The target was an AcrR family transcriptional regulator from Anaerosolibacter.

Target sequence: MNQKVNKKHEILKASMKIFALKGYHNTKIEDIAIEAGIGKGTVYQYFESKIQLFEEMVLYYIESYKEEIVEIIDENISLEEKLLKVANKNSKHVAEHFDMAEKIDVRENIISNEMKSKMLRKKEEIFSILECAIDQAIENGEVRNDLDKEVVISTFFGAVNVYCAGRYQRNNTMKAYVDPTPVVMFLMRALNK

Starting minibinder sequence: SSSARRRLASIFARIIRARSANEAIRLLRRAFDVVGESDDDDDGDELIEVIPFAIIYIFFNYF

Modelled complex:
């Protein structure tokens, strides 16, 4: 079982590389198998289709993102510093703006119930990790003790993501990092006594 | 490279405005296509960095 999980992850890593190099539609399972150093039949032992593989690749990236959050939360630094580090991981962007309606005749694909369920569980895991960080900050006297932790975490992720996306659209530059510091500092004013 | 940047920016704007997770994921697949079609290594690296942001945005806003 551990060898099967490791092989699955190697295929997912190869897929991210190949999808990025060739694009989604131009990628074939054979390309991914070659990159992973295995046979096409071996890929099909883990994944039924390219679209399932793509979905699992997205889920795999989210798992890596969660693991990075765990590493940040485990650091011996203040909650403010932890939130800044988490927000900065989300702060990448490319700015060139072109408002064009493209009509693509693609049959509507319904995201699998499995993908939806896995995404929900991952979101709960990330929220739980941040709740632990908030609990520790309360115990250490860093923040007020009358907080609704789910509201705090939802506000943090929501504000950071919307702020960064809005700056990306307005700045129209490929090289602009969006500094999330103003959002985090605003939130900390609500968390501090 | 200028065309790829404009197409990617347009796709991301559509992801932000998507009305469903299904639409957002379709647009993510298109973002990968634009990145894969780029023939400029420096621009390609910058374009690739948008993909992680789009994934996280979709995760938090559509799931």
């Amino acid at each position: 079982m551990n060898q099967k999980v490791n092989k699955k992850h190697e295929i997912l890593k190869a897929s991210m590389k190949i999808f990025a190099l060739k694009g989604y539609h131009n990628t074939k399972i054979e390309d991914i198998a070659i990159e992973a150093g295995i046979g096409k039949g071996t890929v099909y032992q883990y994944f039924e289709s390219k679209i399932q593989l793509f979905e699992e690749m997205v889920l795999y990236y989210i798992e890596s993102y969660k693991e990075e959050i765990v590493e940040i939360i485990d650091e011996n630094i203040s909650l403010e510093e932890k939130l800044l580090k988490v927000a900065n991981k989300n702060s990448k962007h490319v700015a060139e703006h072109f408002d064009m309606a493209e009509k693509i005749d693609v049959r509507e694909n319904i995201i699998s119930n499995e993908m939806k369920s896995k995404m929900l569980r991952k979101k709960e895991e990330i929220f739980s990790i941040l709740e632990c960080a908030i609990d520790q900050a309360i115990e250490n006297g860093e923040v007020r003790n009358d907080l609704d932790k789910e509201v705090v975490i939802s506000t943090f992720f929501g504000a950071v993501n919307v702020y960064c996306a809005g700056r990306y659209q307005r700045n129209n530059t490929m090289k602009a990092y969006v500094d999330p510091t103003p959002v985090v500092m605003f939130l900390m004013r609500a968390l501090n006594k | 490279s200028s065309s790829a940047r404009r197409r990617l920016a347009s796709i991301f704007a559509r992801i932000i405005r998507a009305r469903s997770a299904n639409e957002a994921i379709r647009l993510l697949r298109r973002a990968f296509d634009v990145v894969g079609e780029s023939d400029d290594d420096d621009d390609g690296d910058e374009l690739i960095e948008v993909i992680p942001f789009a994934i996280i945005y979709i995760f938090f806003n559509y799931f």

All structures and binding outcomes described here were computed, and none was measured.

## Design 1: G36S/F60L

The replacements fell in binder helices 2 and 3, respectively. The starting design, which served as the baseline, could not be placed reliably on the target, so neither original residue had assignable contacts. In the G36S/F60L variant, predicted recognition of the target was about equal to the baseline's. Its position also remained uncertain, and neither replacement was kept.

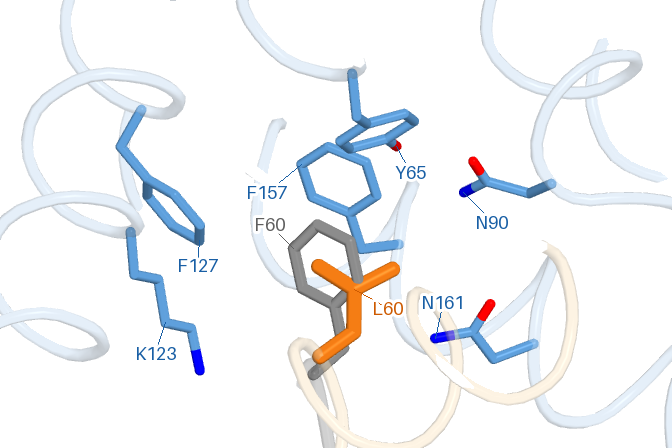
F60L near target Y65, F127 and F157, with the old side chain in gray, the new one in orange and target residues in blue. Here and below, any dashes link polar atoms that lie close in one sampled model; the text counts only contacts that most of the models share.

## Design 2: E46D/F53M

Binder E46 and F53, both in helix 3, had no established partners. With E46D/F53M, the binder was predicted to bind about as tightly as the baseline. A shorter acid and a flexible hydrophobic side chain left the binding mode unresolved, and both were dropped.

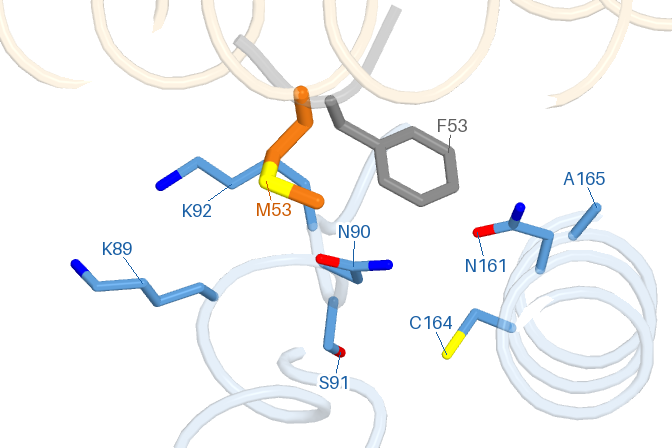
F53M near target N90, K92 and A165.

## Design 3: R6N

Binder R6, in helix 1, likewise lacked defined contacts. According to the model, R6N likely had little effect on binding. Removing this positive charge produced no dependable arrangement, and the baseline stood.

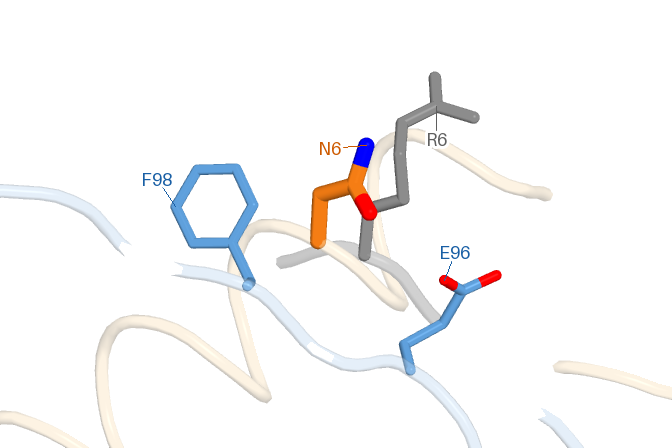
R6N near target E96 and F98.

## Design 4: R5Y/L8M

Neither R5 nor L8 of binder helix 1 had a known partner. R5Y/L8M made no appreciable difference to predicted binding. The complex remained ill defined, and the pair was not retained.

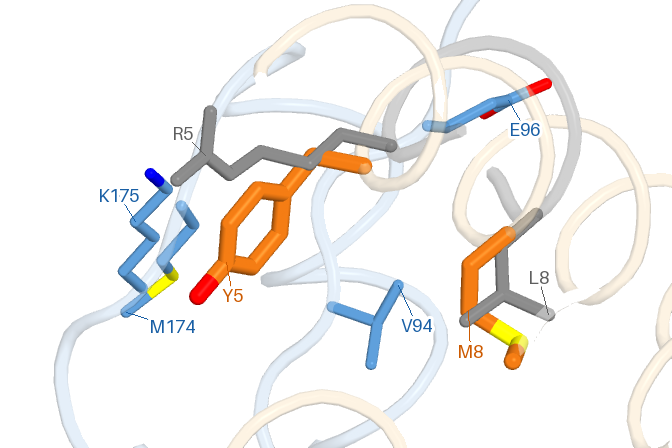
R5Y/L8M near target V94, E96 and M174.

## Design 5: I25W

Binder I25, in helix 2, had no assignable contacts. By the model's reckoning, the I25W variant was about as good a binder as the baseline. The large aromatic ring did not settle the binder in any one position, and isoleucine was kept.

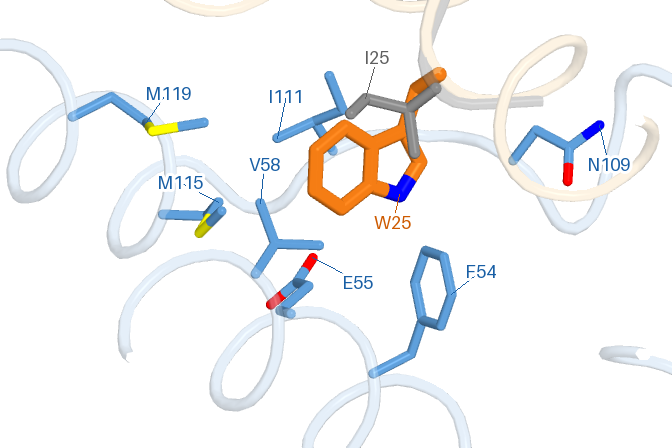
I25W near target F54, I111 and M115.

## Design 6: P52K/F53H

Binder P52 and F53, neighbors in helix 3, had no reliable contacts. Predicted binding after P52K/F53H was far better than that of the baseline, and this design became the new baseline.

The binder now adopted a well-defined position. Its K52 lay against target Y61, while its H53 contacted target N90 and K92 and hydrogen-bonded to their backbones. Removing a proline may have regularized the helix, and histidine offered a ring able to form hydrogen bonds that phenylalanine cannot. The two contributions could not be separated.

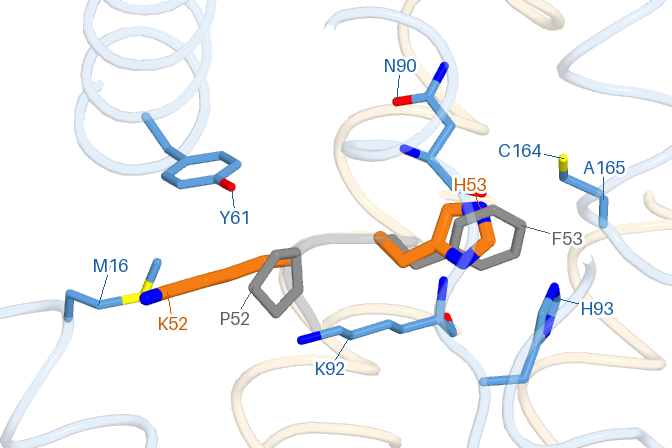
P52K/F53H near target Y61, N90 and K92.

## Design 7: F59L

Binder F59, in helix 3, rested against target I62, M119, K122, K123 and I126. In the F59L variant, predicted recognition was poorer than in the baseline, so phenylalanine stayed.

Leucine still reached target I62, M119 and K123, but not K122 or I126. Binder F60 lost target Y65 and picked up K123, I126 and F127. The smaller side chain probably underfilled a patch formed by hydrophobic residues and the aliphatic stems of lysines, and the neighboring ring did not compensate.

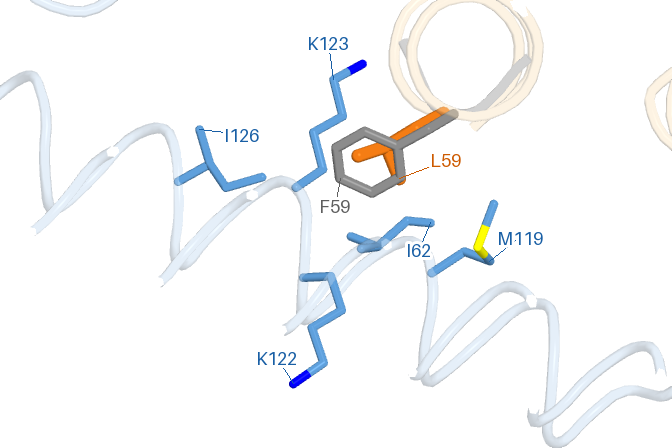
F59L near target I62, M119, K122, K123 and I126.

## Design 8: N22Y

Binder N22, in helix 2, touched target I110 and hydrogen-bonded to the backbone of I111. With N22Y, the binder was predicted to bind much more loosely, and the replacement was rejected.

Tyrosine spread along the target loop from E108 to I111, hydrogen-bonding to E108 and the N109 backbone, but the I111 backbone bond was gone. Binder R14 and R30 gained salt bridges to target E102, while binder A13 lost target F98 and binder R26 lost target V106. The bulky ring may have displaced a loop better served by a short polar side chain.

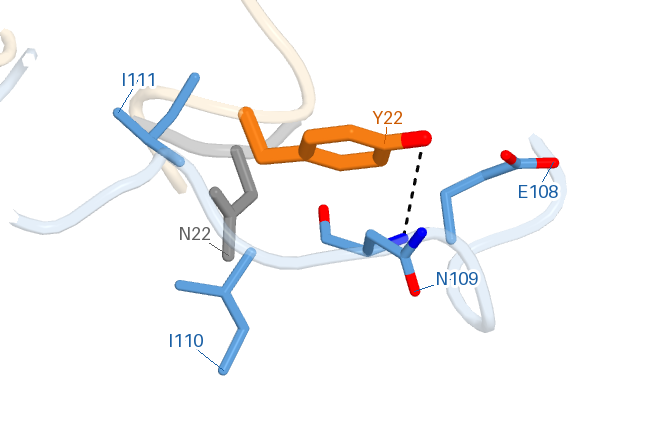
N22Y near target E108, N109, I110 and I111.

## Design 9: N22D/R29I

In binder helix 2, N22 contacted target I110 and the I111 backbone, and R29 lay against target Y24, F54 and N109. The model indicated that N22D/R29I likely enhanced binding, and both replacements entered the baseline.

Binder D22 preserved the backbone hydrogen bond to target I111 and also nestled against that residue. Binder I29 kept target Y24 and F54 but gave up N109. A compact hydrophobic residue plausibly suited those rings better than a long charged one, and aspartate is a good acceptor for a backbone amide. Neither replacement was tested alone.

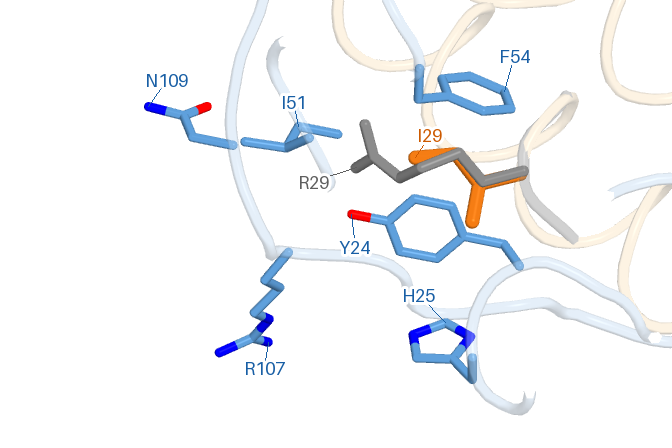
R29I near target Y24, F54 and N109.

## Design 10: I16S/E46Y

Binder I16, in helix 1, contacted target A165, whereas binder E46, in helix 3, only grazed target V94. I16S/E46Y severely impaired predicted binding and was discarded.

Binder S16 hydrogen-bonded to target Q169, and binder Y46 reached target A176 and bonded to the A95 backbone. However, binder R5, F12 and R14 lost target V94, M174 and M100, respectively. The new polar contacts apparently did not offset weaker packing along helix 1, though either replacement could have been responsible.

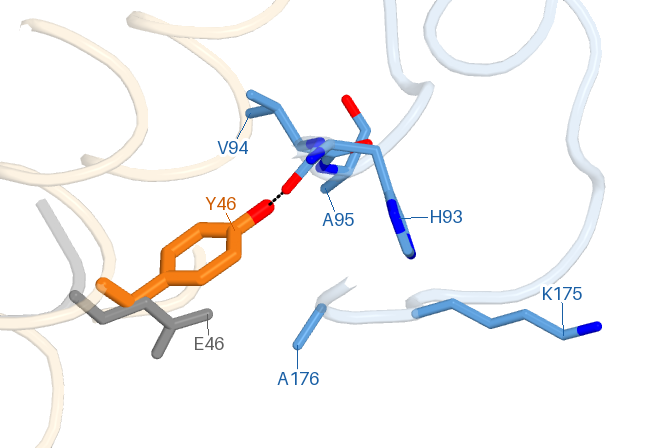
E46Y near target V94, A95 and A176.

## Design 11: S2Y/Y57R

Binder S2, in helix 1, brushed target E96, and binder Y57, in helix 3, sat against target A165. By the model's estimate, the S2Y/Y57R variant was a much weaker binder, so the baseline was unchanged.

Binder Y2 found no lasting partner, and binder R57 made only glancing contacts, including with target H93, N161 and A165. Binder R5 and F12 again lost target V94 and M174. A flexible, charged side chain may have been a poor substitute for a ring beside alanine, although this design did not isolate that effect.

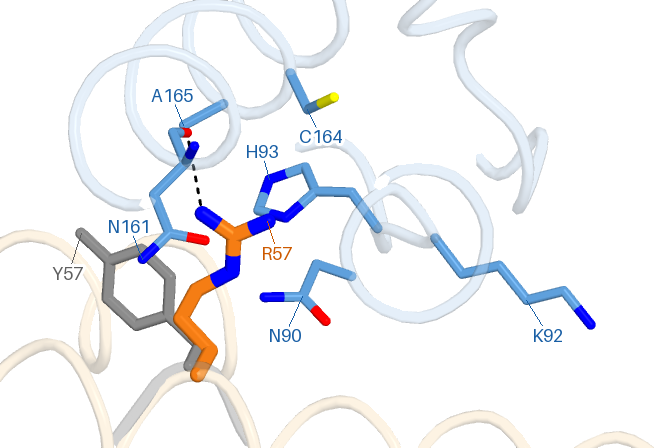
Y57R near target H93, N161 and A165.

## Design 12: Y57H

This replacement changed only binder Y57, the helix 3 partner of target A165. Predicted binding after Y57H was far worse than that of the baseline, and tyrosine was retained.

Histidine made no persistent target contact, although binder S10 gained target F98. Together with the arginine variant, this suggested that the position needed a large, fairly hydrophobic ring to reach the alanine.

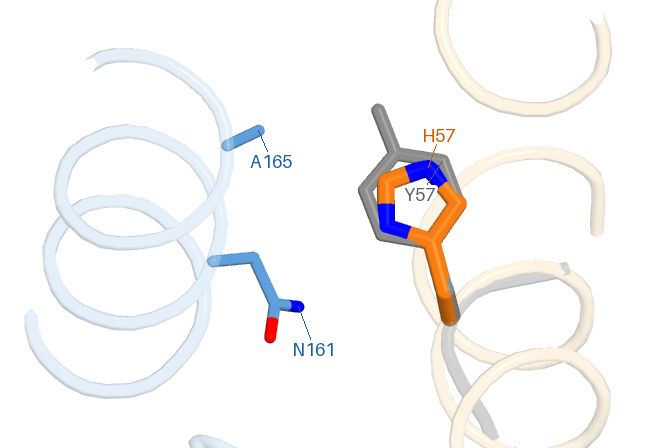
Y57H near target N161 and A165.

## Design 13: I29M/F63D

Binder I29, in helix 2, touched target Y24 and F54, and the binder's terminal F63 lay against target I111, K116 and M119. In the I29M/F63D variant, predicted recognition was much poorer, and neither replacement was carried forward.

Binder M29 kept both aromatic partners and added target I51 and I110. Binder D63 only skimmed target K116 and K123, and helix 1 lost contacts with target D99, M100 and M174. Exchanging a ring for a charge beside hydrophobic residues seemed the likelier cause, but a cost from methionine could not be excluded.

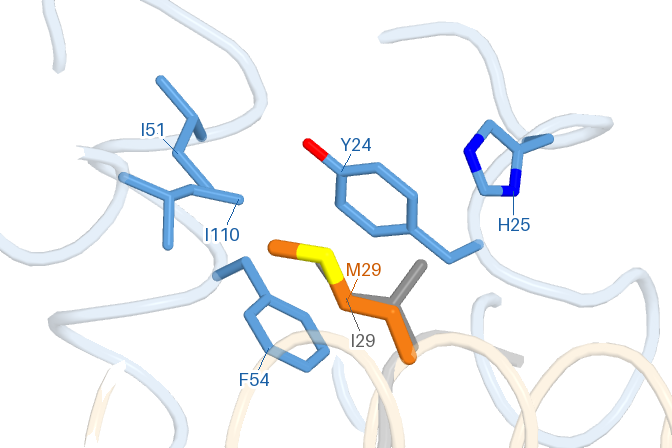
I29M near target Y24, I51, F54 and I110.

## Design 14: I16M/F32Q

Binder I16, in helix 1, contacted target A165, and binder F32, in helix 2, sat among target M16, F19, A20, F54 and M57. With I16M/F32Q, the binder was predicted to bind far more loosely, and the pair was rejected.

The variant could no longer be placed reliably on the target. Polar glutamine was probably ill suited to this hydrophobic pocket, although the replacement at binder position 16 may also have contributed.

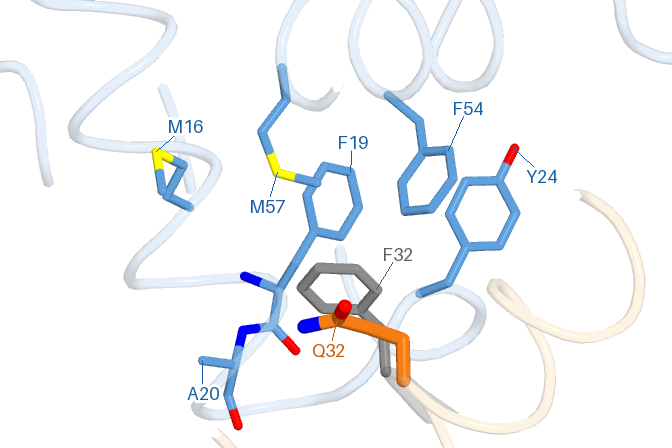
F32Q near target M16, F19, A20, F54 and M57.

## Design 15: R26S

Binder R26, in helix 2, ran along target V106, R107 and E108. According to the model, R26S likely enhanced binding, and it was adopted.

Serine kept the contact with target E108 and added a hydrogen bond to the N109 backbone. Binder R30 took over target V106, and binder I56 gained target N90. The small hydroxyl side chain may have let the loop approach more closely while removing a positive charge near target R107.

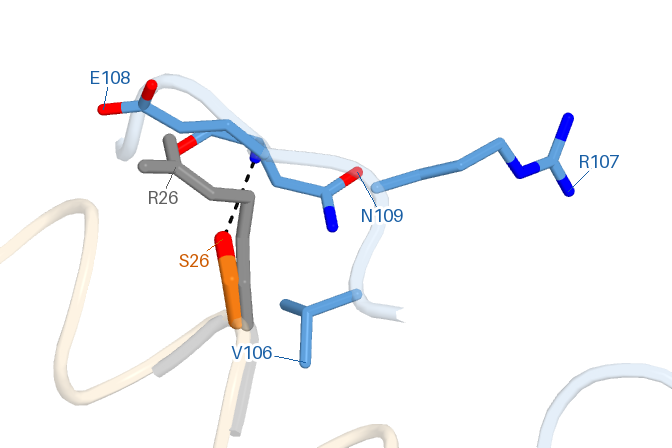
R26S near target V106, R107, E108 and N109.

## Final design and target preferences

The best design carried N22D/R26S/R29I/P52K/F53H. It had a confidently modelled interface and was predicted to bind far better than the starting design.

Final sequence: SSSARRRLASIFARIIRARSADEAISLLIRAFDVVGESDDDDDGDELIEVIKHAIIYIFFNYF

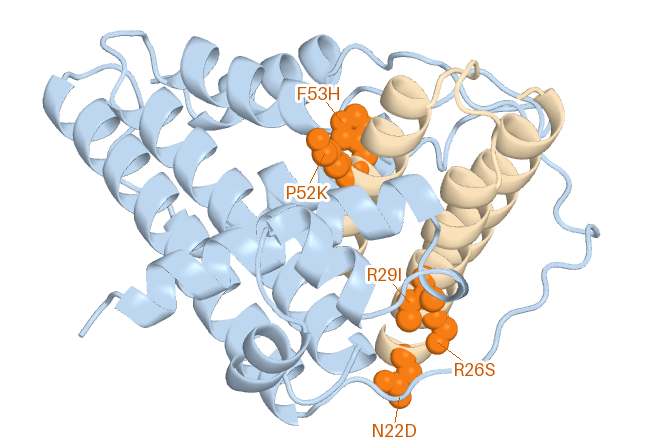
The final complex, with the target in pale blue, the binder in pale orange and the side chains that differ from the start as orange spheres.

The predictions favored large aromatic residues on the target's hydrophobic patches. Single replacements supported binder Y57 beside target A165 and binder F59 against target I62, M119 and I126. Paired replacements pointed less firmly to binder F32 in the pocket around target F19 and F54, and to binder F63 beside target I111 and M119. Smaller or more polar residues at these positions fared worse. Binder I29, against target Y24 and F54, also fit the preference for nonpolar packing.

Along the target's loops, the model favored compact polar side chains that bonded to the backbone: binder D22 to target I111, S26 to target N109, and H53 to target K89 and K92. The last arrived together with lysine in place of proline at binder position 52. Binder helix 1 completed the interface, with R5 and R6 forming salt bridges to target E96, D99 and E102, and with F12 and I16 contacting target M174 and A165.

The predictions argued against a bulky ring at binder position 22, a long basic side chain at 26, and giving up existing hydrophobic packing in exchange for new polar contacts.